The target was a Ska2 N-terminal domain-containing protein from the beetle group Cucujiformia, possibly just one domain of it. Its site was a long, mostly helical surface, with hydrophobic side chains running among polar and charged ones.

The target sequence was: MKAEMEQAVEDLESKMKQTDERMDTLALQVSNIEDDLFSESGEQVEVNVLLKSVGEVRDNYQNLRKELMEVQDLQKQLSTSLHTQLTLMQTQFKMLKEKLPQPPKKQDGQASGNCRNGSATSDK

The starting design, an 86-residue minibinder with two helices, was: SLKEAIKDYKEWSEETSKELKEFKKEVKEVKKSIGDDEEAEEELEEFLERLEELSKQVTSSGAWYDELEDAFEHFEERLDVPEELN

Predicted structure:
């Protein structure tokens, strides 16, 4: 479970890096189109290429959001399992303490003569 | 939302790590107090190792969200840049 989670996060980070590189490419394409418009000899075909590139980036982003939600679901499953393990270990520790000699730090502190000696006269 | 889910897991990870830290401290104190019982000491040492592994898993399960949150905000900001093309 932990190893699967680490792999899923690494895969997601790699895909986010690829998408960021495509966004850099898109920004450059937008800049080139702006320069062409200023030169009057602008290329009308370049707008269609840009629109396609924007669409691809938006699709990649939506896929990344889906994958992030899957990672989140795995994380939730893992956290629930870990919390259950913590609760079990707390119970196990209490049982271990009861098996041991009394630890000196346990503060029942009011050891004020609970051993009554007054009832020892029933001998006879 | 994803941002709320990230915040919730970060809070859970921090609270649980703090709880584990206190638990480990308690286990170590009991281990010190038993000095002469080799069998009990071994049991507590194995228990402490399991507790340390659990603590590492809790910490690592939350650490990834800082990176994901930053990357996600980065993409949202960049996607808004081509708004002039709408």
């Amino acid at each position: 479970m932990k190893a699967e989670m680490e792999q899923a996060v690494e895969d997601l980070e790699s895909k986010m890096k690829q998408t960021d590189e495509r966004m850099d490419t898109l920004a450059l394409q937008v800049s080139n189109i702006e320069d062409d418009l200023f030169s009057e000899s602008g290329e009308q075909v370049e707008v269609n290429v840009l629109l396609k590139s924007v669409g691809e980036v938006r699709d990649n982003y939506q896929n990344l959001r889906k994958e992030l939600m899957e990672v989140q679901d795995l994380q939730k499953q893992l956290s629930t399992s870990l919390h259950t393990q913590l609760t079990l270990m707390q119970t196990q520790f209490k049982m271990l303490k009861e098996k041991l000699p009394q630890p000196p730090k346990k503060q029942d502190g009011q050891a004020s003569g609970n051993c009554r000696n007054g009832s020892a006269t029933s001998d006879k | 939302s994803l941002k709320e889910a990230i915040k919730d897991y970060k809070e859970w990870s921090e609270e649980t790590s703090k709880e584990l830290k206190e638990f480990k401290k308690e286990v170590k104190e009991v281990k010190k107090s038993i000095g002469d019982d080799e069998e009990a000491e071994e049991e507590l040492e194995e228990f402490l190792e399991r507790l340390e592994e659990l603590s590492k898993q809790v910490t690592s399960s939350g650490a990834w969200y800082d990176e994901l949150e930053d990357a996600f905000e980065h993409f949202e900001e960049r996607l808004d840049v081509p708004e002039e093309l709408n």

Nothing was measured in a lab; every structure and outcome was a computer prediction. Each candidate was built on the running best. Throughout, mutated residues are the binder's, and the partners they touch are the target's.

The first candidate combined R50F and F72Y. R50 hydrogen-bonded to target Q92, and F72 lay against target L68. Predicted affinity declined from the starting design. F50 traded the hydrogen bond for contact with M89, Y72 kept its partner, and the binder shifted, leaving the blame uncertain.

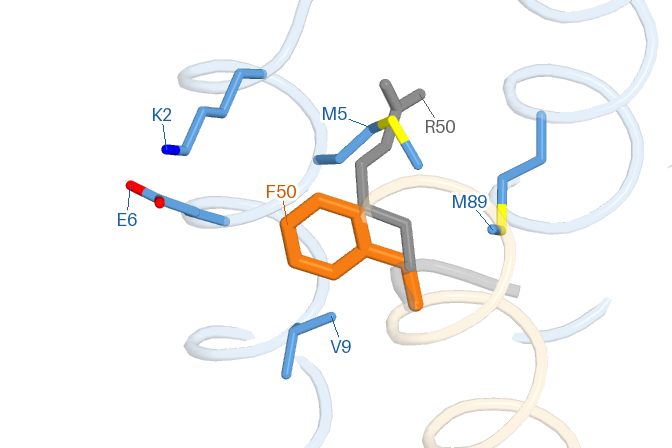
R50F is shown with target K2, M5, E6, V9 and M89, the old binder overlaid on the new pose (old side chain gray, new orange, target blue). In every panel, a dashed line is a polar contact in that particular model; the text follows the consensus of the predictions, so the two can differ.

Next came A71I and F75L. A71 touched only target M16, while F75 met M16, T19, Y61 and L64. The predicted effect on binding was positive, making this the running best. I71 added L12, E13 and L68, and L75 settled among M16, L64, R65 and L68. Together they probably fitted this largely hydrophobic patch more snugly.

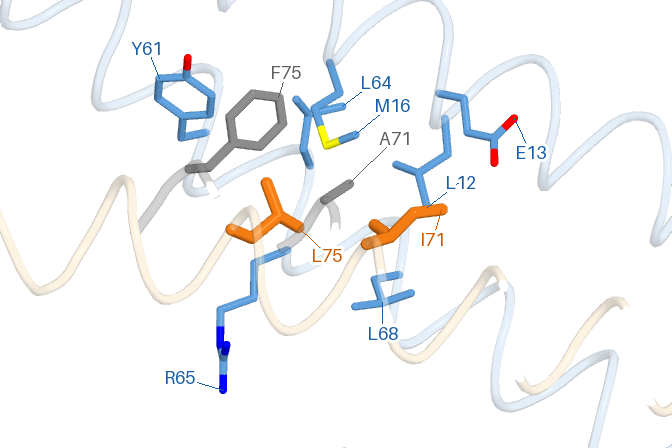
A71I and F75L are shown with target L12, M16, L64 and L68.

E26D, S60N and L79A followed. E26 touched target F93 and formed a salt bridge with K97, S60 grazed K2, and L79 met R58, Y61 and Q62. Swapping these in left an equally good binder in the prediction. The bridge and position 79's contacts disappeared, so both looked dispensable here.

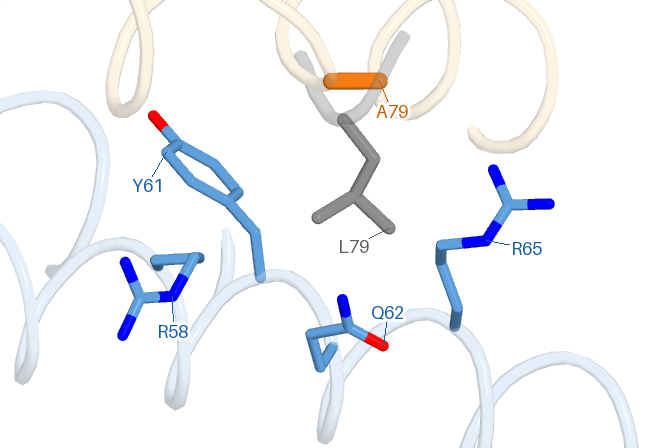
L79A is shown with target R58, Y61, Q62 and R65.

Another candidate paired F72Y with P82F. F72 rested on target L68, and P82 had no lasting partner. This variant brought a predicted affinity gain and became the running best. Y72 stayed on L68, while F82 reached M23, V54, V57, R58 and Y61. Covering that mostly nonpolar patch may have helped, at least in this background.

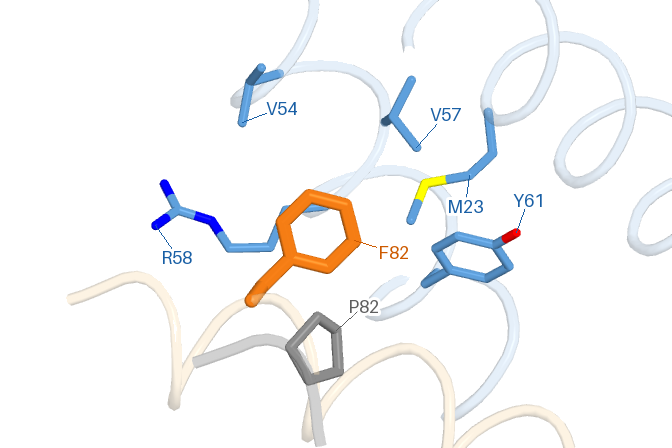
P82F is shown with target M23, V54, V57, R58 and Y61.

Then came L44W, L75E and F82D. L44 touched target L100, L75 sat among M16, Y61, L64 and R65, and F82 covered the patch around V57. The changes seemed to hurt predicted binding badly. W44 gained contacts, but E75 kept only L64 and D82 only R58. Putting charges against hydrophobic surface was the likely cost.

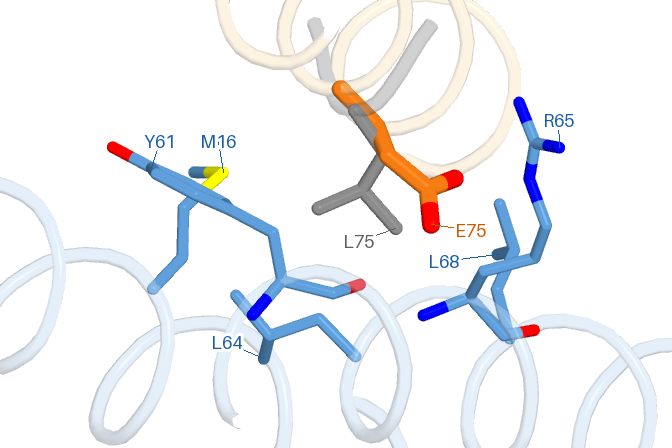
L75E is shown with target M16, Y61, L64 and R65.

W64I, I71L and F82D came together. W64 spanned target K2, M5, E6 and V9; I71 met L12, E13, M16 and L68; and F82 covered its patch. Here is what they did: they lowered predicted affinity. L71 kept the same partners, but I64 retained only M5 and D82 only R58, suggesting that lost packing was responsible.

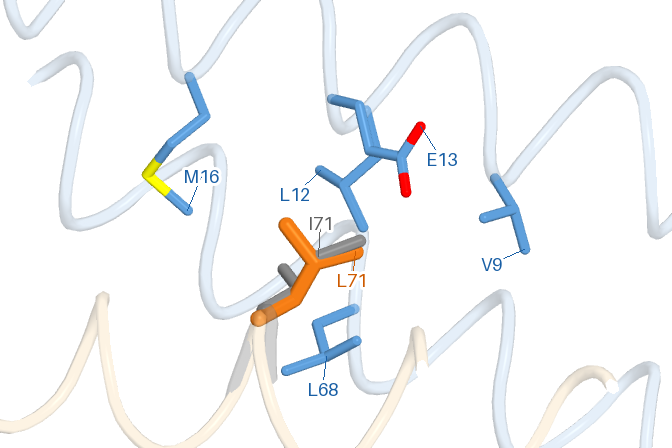
I71L is shown with target L12, E13, M16 and L68.

The next candidate carried Y9T, W64L and L68S. Y9 lay on target Q75 and S79, W64 on the stretch from K2 to V9, and binder L68 on target L68 and V71. Computed affinity improved, and this became the running best. T9 hydrogen-bonded to Q72 and S68 to Q75, while L64 kept M5 and E6. The binder's first helix also picked up target H83. Small hydroxyl groups plausibly suited the glutamines, though no mutation was tested alone.

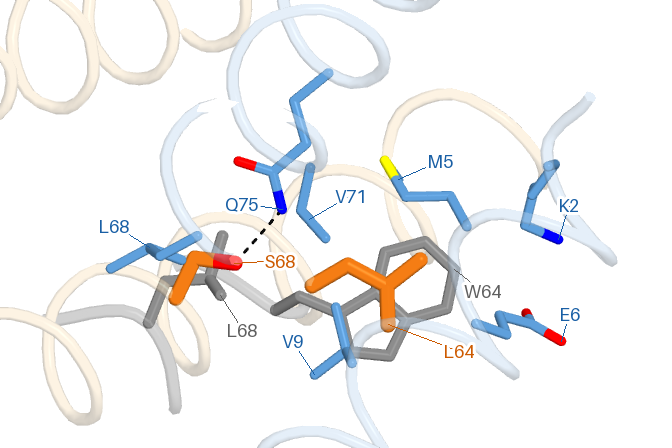
W64L and L68S are shown with target M5, E6, L68, V71 and Q75.

W12Q and V27W followed. W12 leaned on target S79 and H83, and V27 on F93. The modelled effect on binding was neutral. Q12 hydrogen-bonded to S79 and T80, perhaps offsetting the lost ring, and W27 found no additional partner.

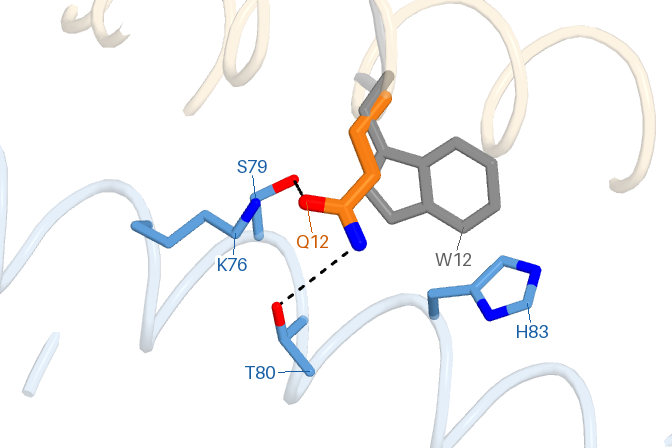
W12Q is shown with target S79, T80 and H83.

Next were I34K, L44E and V81T. I34 brushed target L100, L44 pressed against F93 and L96, and V81 met M23. Swapping these in left a predicted weaker binder. K34 settled on L100, but E44 and T81 hardly reached the target, probably because polar groups suited those greasy partners poorly.

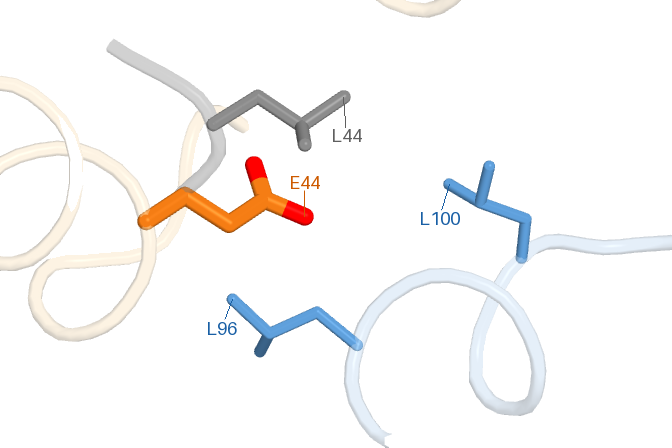
L44E is shown with target L96 and L100, the old binder overlaid on the new pose.

Then came L2K, L75E and R78Q. L2 touched target L68, M69 and Q72; L75 sat among M16, Y61, L64 and R65; and R78 touched Y61 and paired with D20. This variant gave a large predicted affinity loss. Binder K2 disengaged, E75 lost M16 and Y61, and Q78 lacked the salt bridge. Any of these could have contributed.

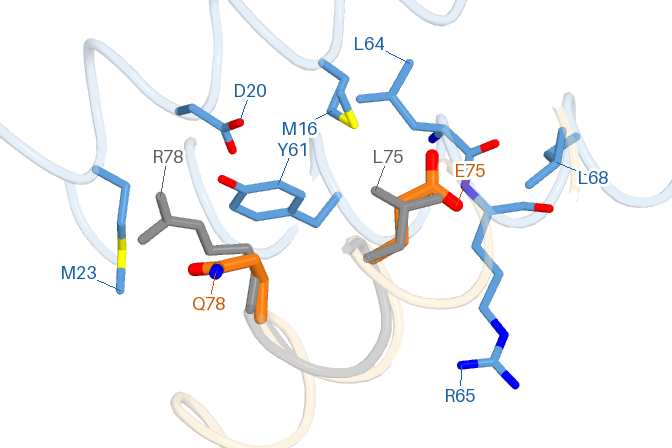
L75E and R78Q are shown with target M16, D20, Y61, L64 and R65.

Y72F and F82P restored two starting residues. Y72 touched target L68, and F82 covered the V57 patch. The changes seemed to do nothing to predicted binding. F72 kept L68, while P82 touched only R58. The contacts did not explain why undoing an earlier gain came free.

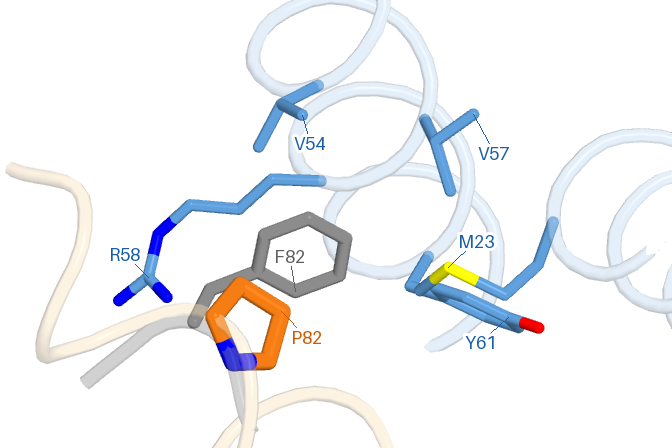
F82P is shown with target M23, V54, V57, R58 and Y61.

Another candidate paired L2I with I6T. L2 lay against target L68, M69 and Q72, and I6 against Q72. What did they do? They lowered computed affinity. I2 exchanged L68 for R65, and T6 hydrogen-bonded to Q72 while binder A5 and T9 lost their bonds to it. The new bond may have displaced better ones.

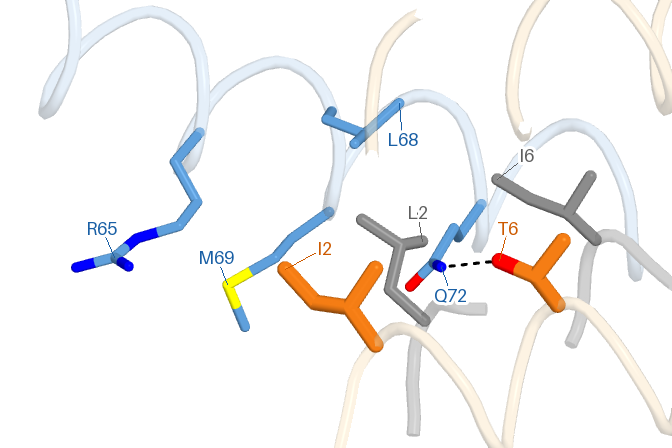
L2I and I6T are shown with target R65, L68, M69 and Q72.

E43S, S68V and R78V followed. E43 and R78 formed salt bridges with target K99 and D20 respectively, and S68 hydrogen-bonded to Q75. Predicted affinity declined steeply from the running best. V68 met M16, V71 and Q75, and V78 met L26 and A27, but this packing apparently could not replace the lost polar interactions.

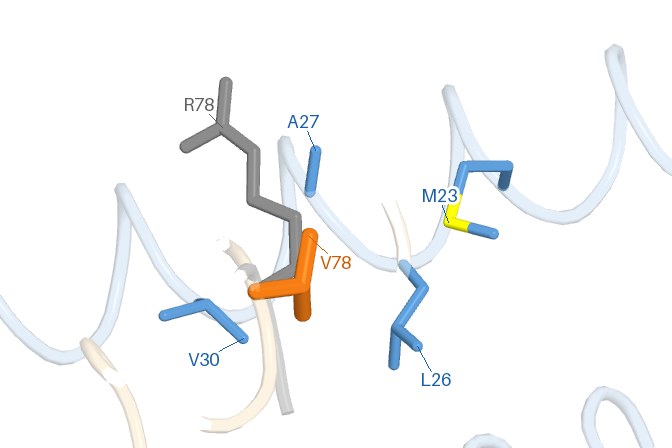
R78V is shown with target M23, L26, A27 and V30, the old binder overlaid on the new pose.

Next came T9G, S61I and L79Y. T9 hydrogen-bonded to target Q72, S61 skimmed K2, L78 and L82, and L79 lay on Y61 and R65. The predicted effect was strongly negative. I61 engaged M5 and L78, but G9 lost contact and Y79 only grazed the target. Glycine may have loosened its helix, and tyrosine may have been too bulky.

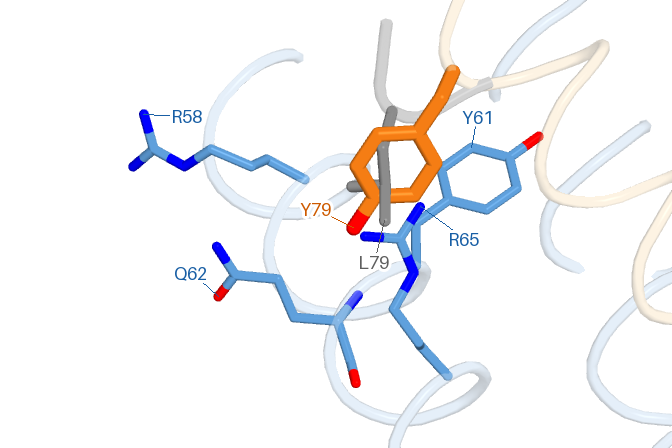
L79Y is shown with target R58, Y61, Q62 and R65.

W12T and E26L came together. W12 touched target S79 and H83, while E26 touched F93 and paired with K97. Swapping these in left the binder about equally strong in the model. T12 only brushed S79 and L26 kept just F93, again suggesting that neither the ring nor the bridge was essential.

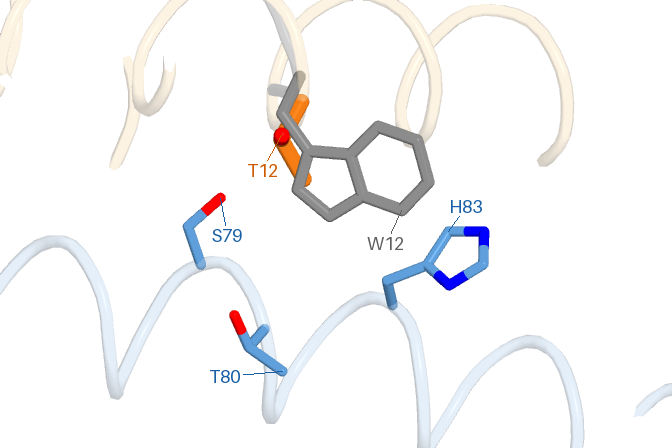
W12T is shown with target S79, T80 and H83.

The next candidate carried F23W, E43Q and L44Y. F23 met target L86, M89, Q90 and F93; E43 paired with K99; and L44 lay on F93 and L96. This variant reached parity in predicted affinity. W23 lost L86 and Q43 the bridge, while Y44 added L100 and hydrogen bonds to the target backbone, possibly compensating.

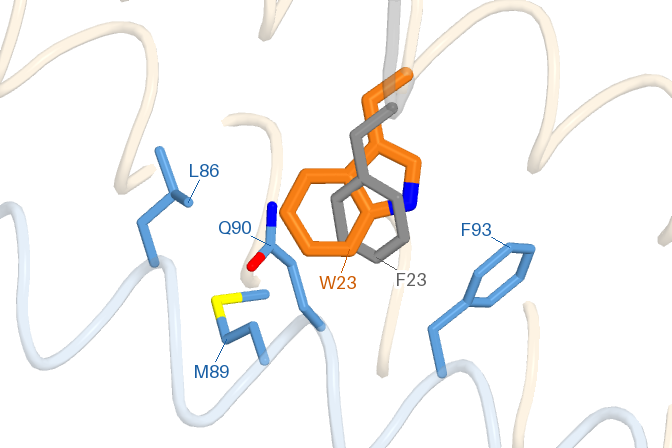
F23W is shown with target L86, M89, Q90 and F93.

Then came D37L and I71T. D37, in the binder's loop, grazed target P101, and I71 rested on E13 and M16. The changes seemed to hurt modelled binding severely. The binder docked differently, with L37 on M5 and L78 and T71 out of contact. Losing a hydrophobic anchor, adding a competing one, or both could explain it.

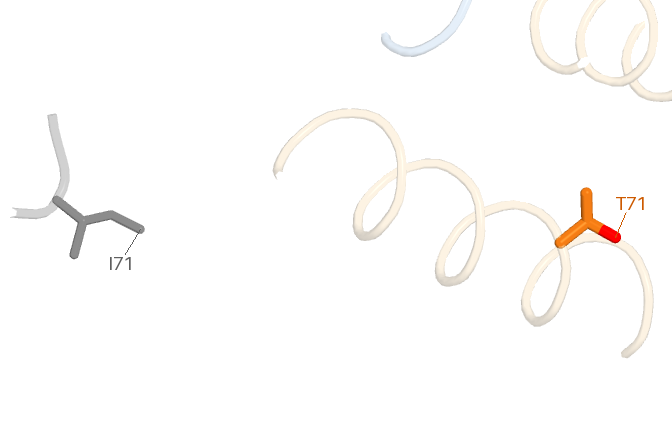
I71T is shown with the old binder overlaid on the new pose and no target residue near enough to draw.

F23L and F47L followed. Both phenylalanines touched target M89 and F93, among other neighbors. Here is what the pair did: it kept predicted affinity about the same. L23 lost L86, and L47 lost Q92 and L96, but both held M89 and F93, so aromatic rings seemed unnecessary.

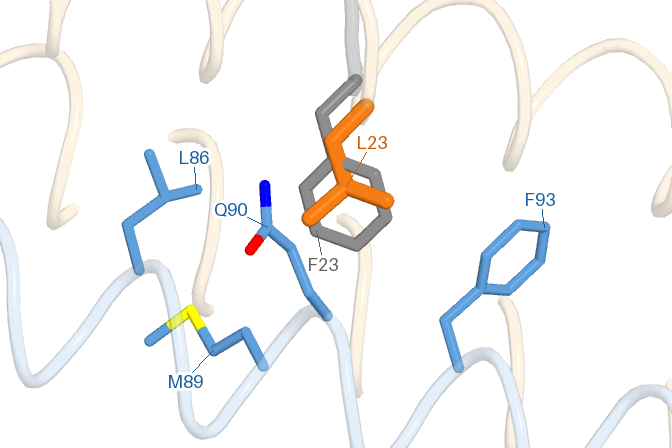
F23L is shown with target L86, M89, Q90 and F93.

Another candidate joined L44Q with L79Y. L44 lay on target F93 and L96, and L79 on Y61 and R65. Predicted affinity fell far below the running best. Q44 merely brushed L100, and Y79 traded its packing for a hydrogen bond to Q62. Weaker hydrophobic contact at both positions was the likely cause.

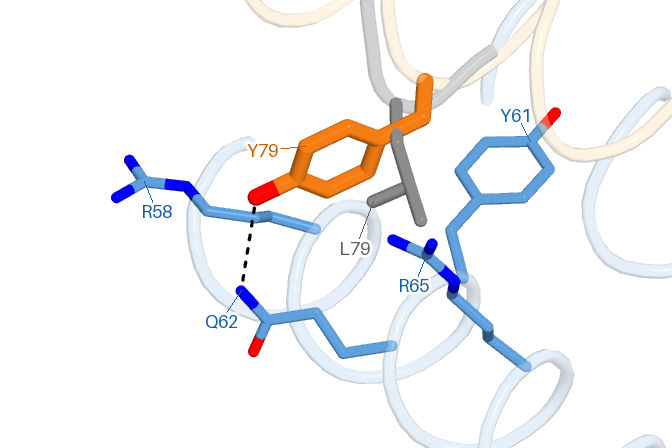
L79Y is shown with target R58, Y61, Q62 and R65.

The overall best was the seventh candidate, carrying Y9T, W64L, L68S, A71I, F72Y, F75L and P82F. It was predicted to bind far better than the start, with a confidently modelled interface.

Its sequence was: SLKEAIKDTKEWSEETSKELKEFKKEVKEVKKSIGDDEEAEEELEEFLERLEELSKQVTSSGALYDESEDIYEHLEERLDVFEELN

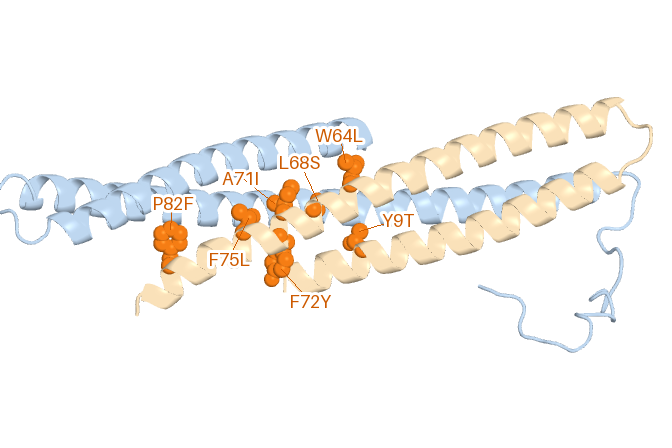
The final complex shows the target in pale blue and the binder in pale orange, with side chains that differ from the start as orange spheres.

So what did this target want? The predictions favored aliphatic side chains at binder positions 71 and 75, against target M16 and its neighbors, along with leucine at 2 and leucine or tyrosine at 44. They favored small hydroxyl residues at 9 and 68, facing target Q72 and Q75, and arginine at 78, opposite target D20. Phenylalanine at 82 was welcome but apparently optional, positions 12 and 26 were tolerant, and leucine sufficed at 23 and 47.

The predictions argued against glutamate at 75, aspartate at 82, threonine at 71, glutamate or glutamine at 44, and tyrosine at 79. Because mutations always came in groups, each of these preferences remained an inference.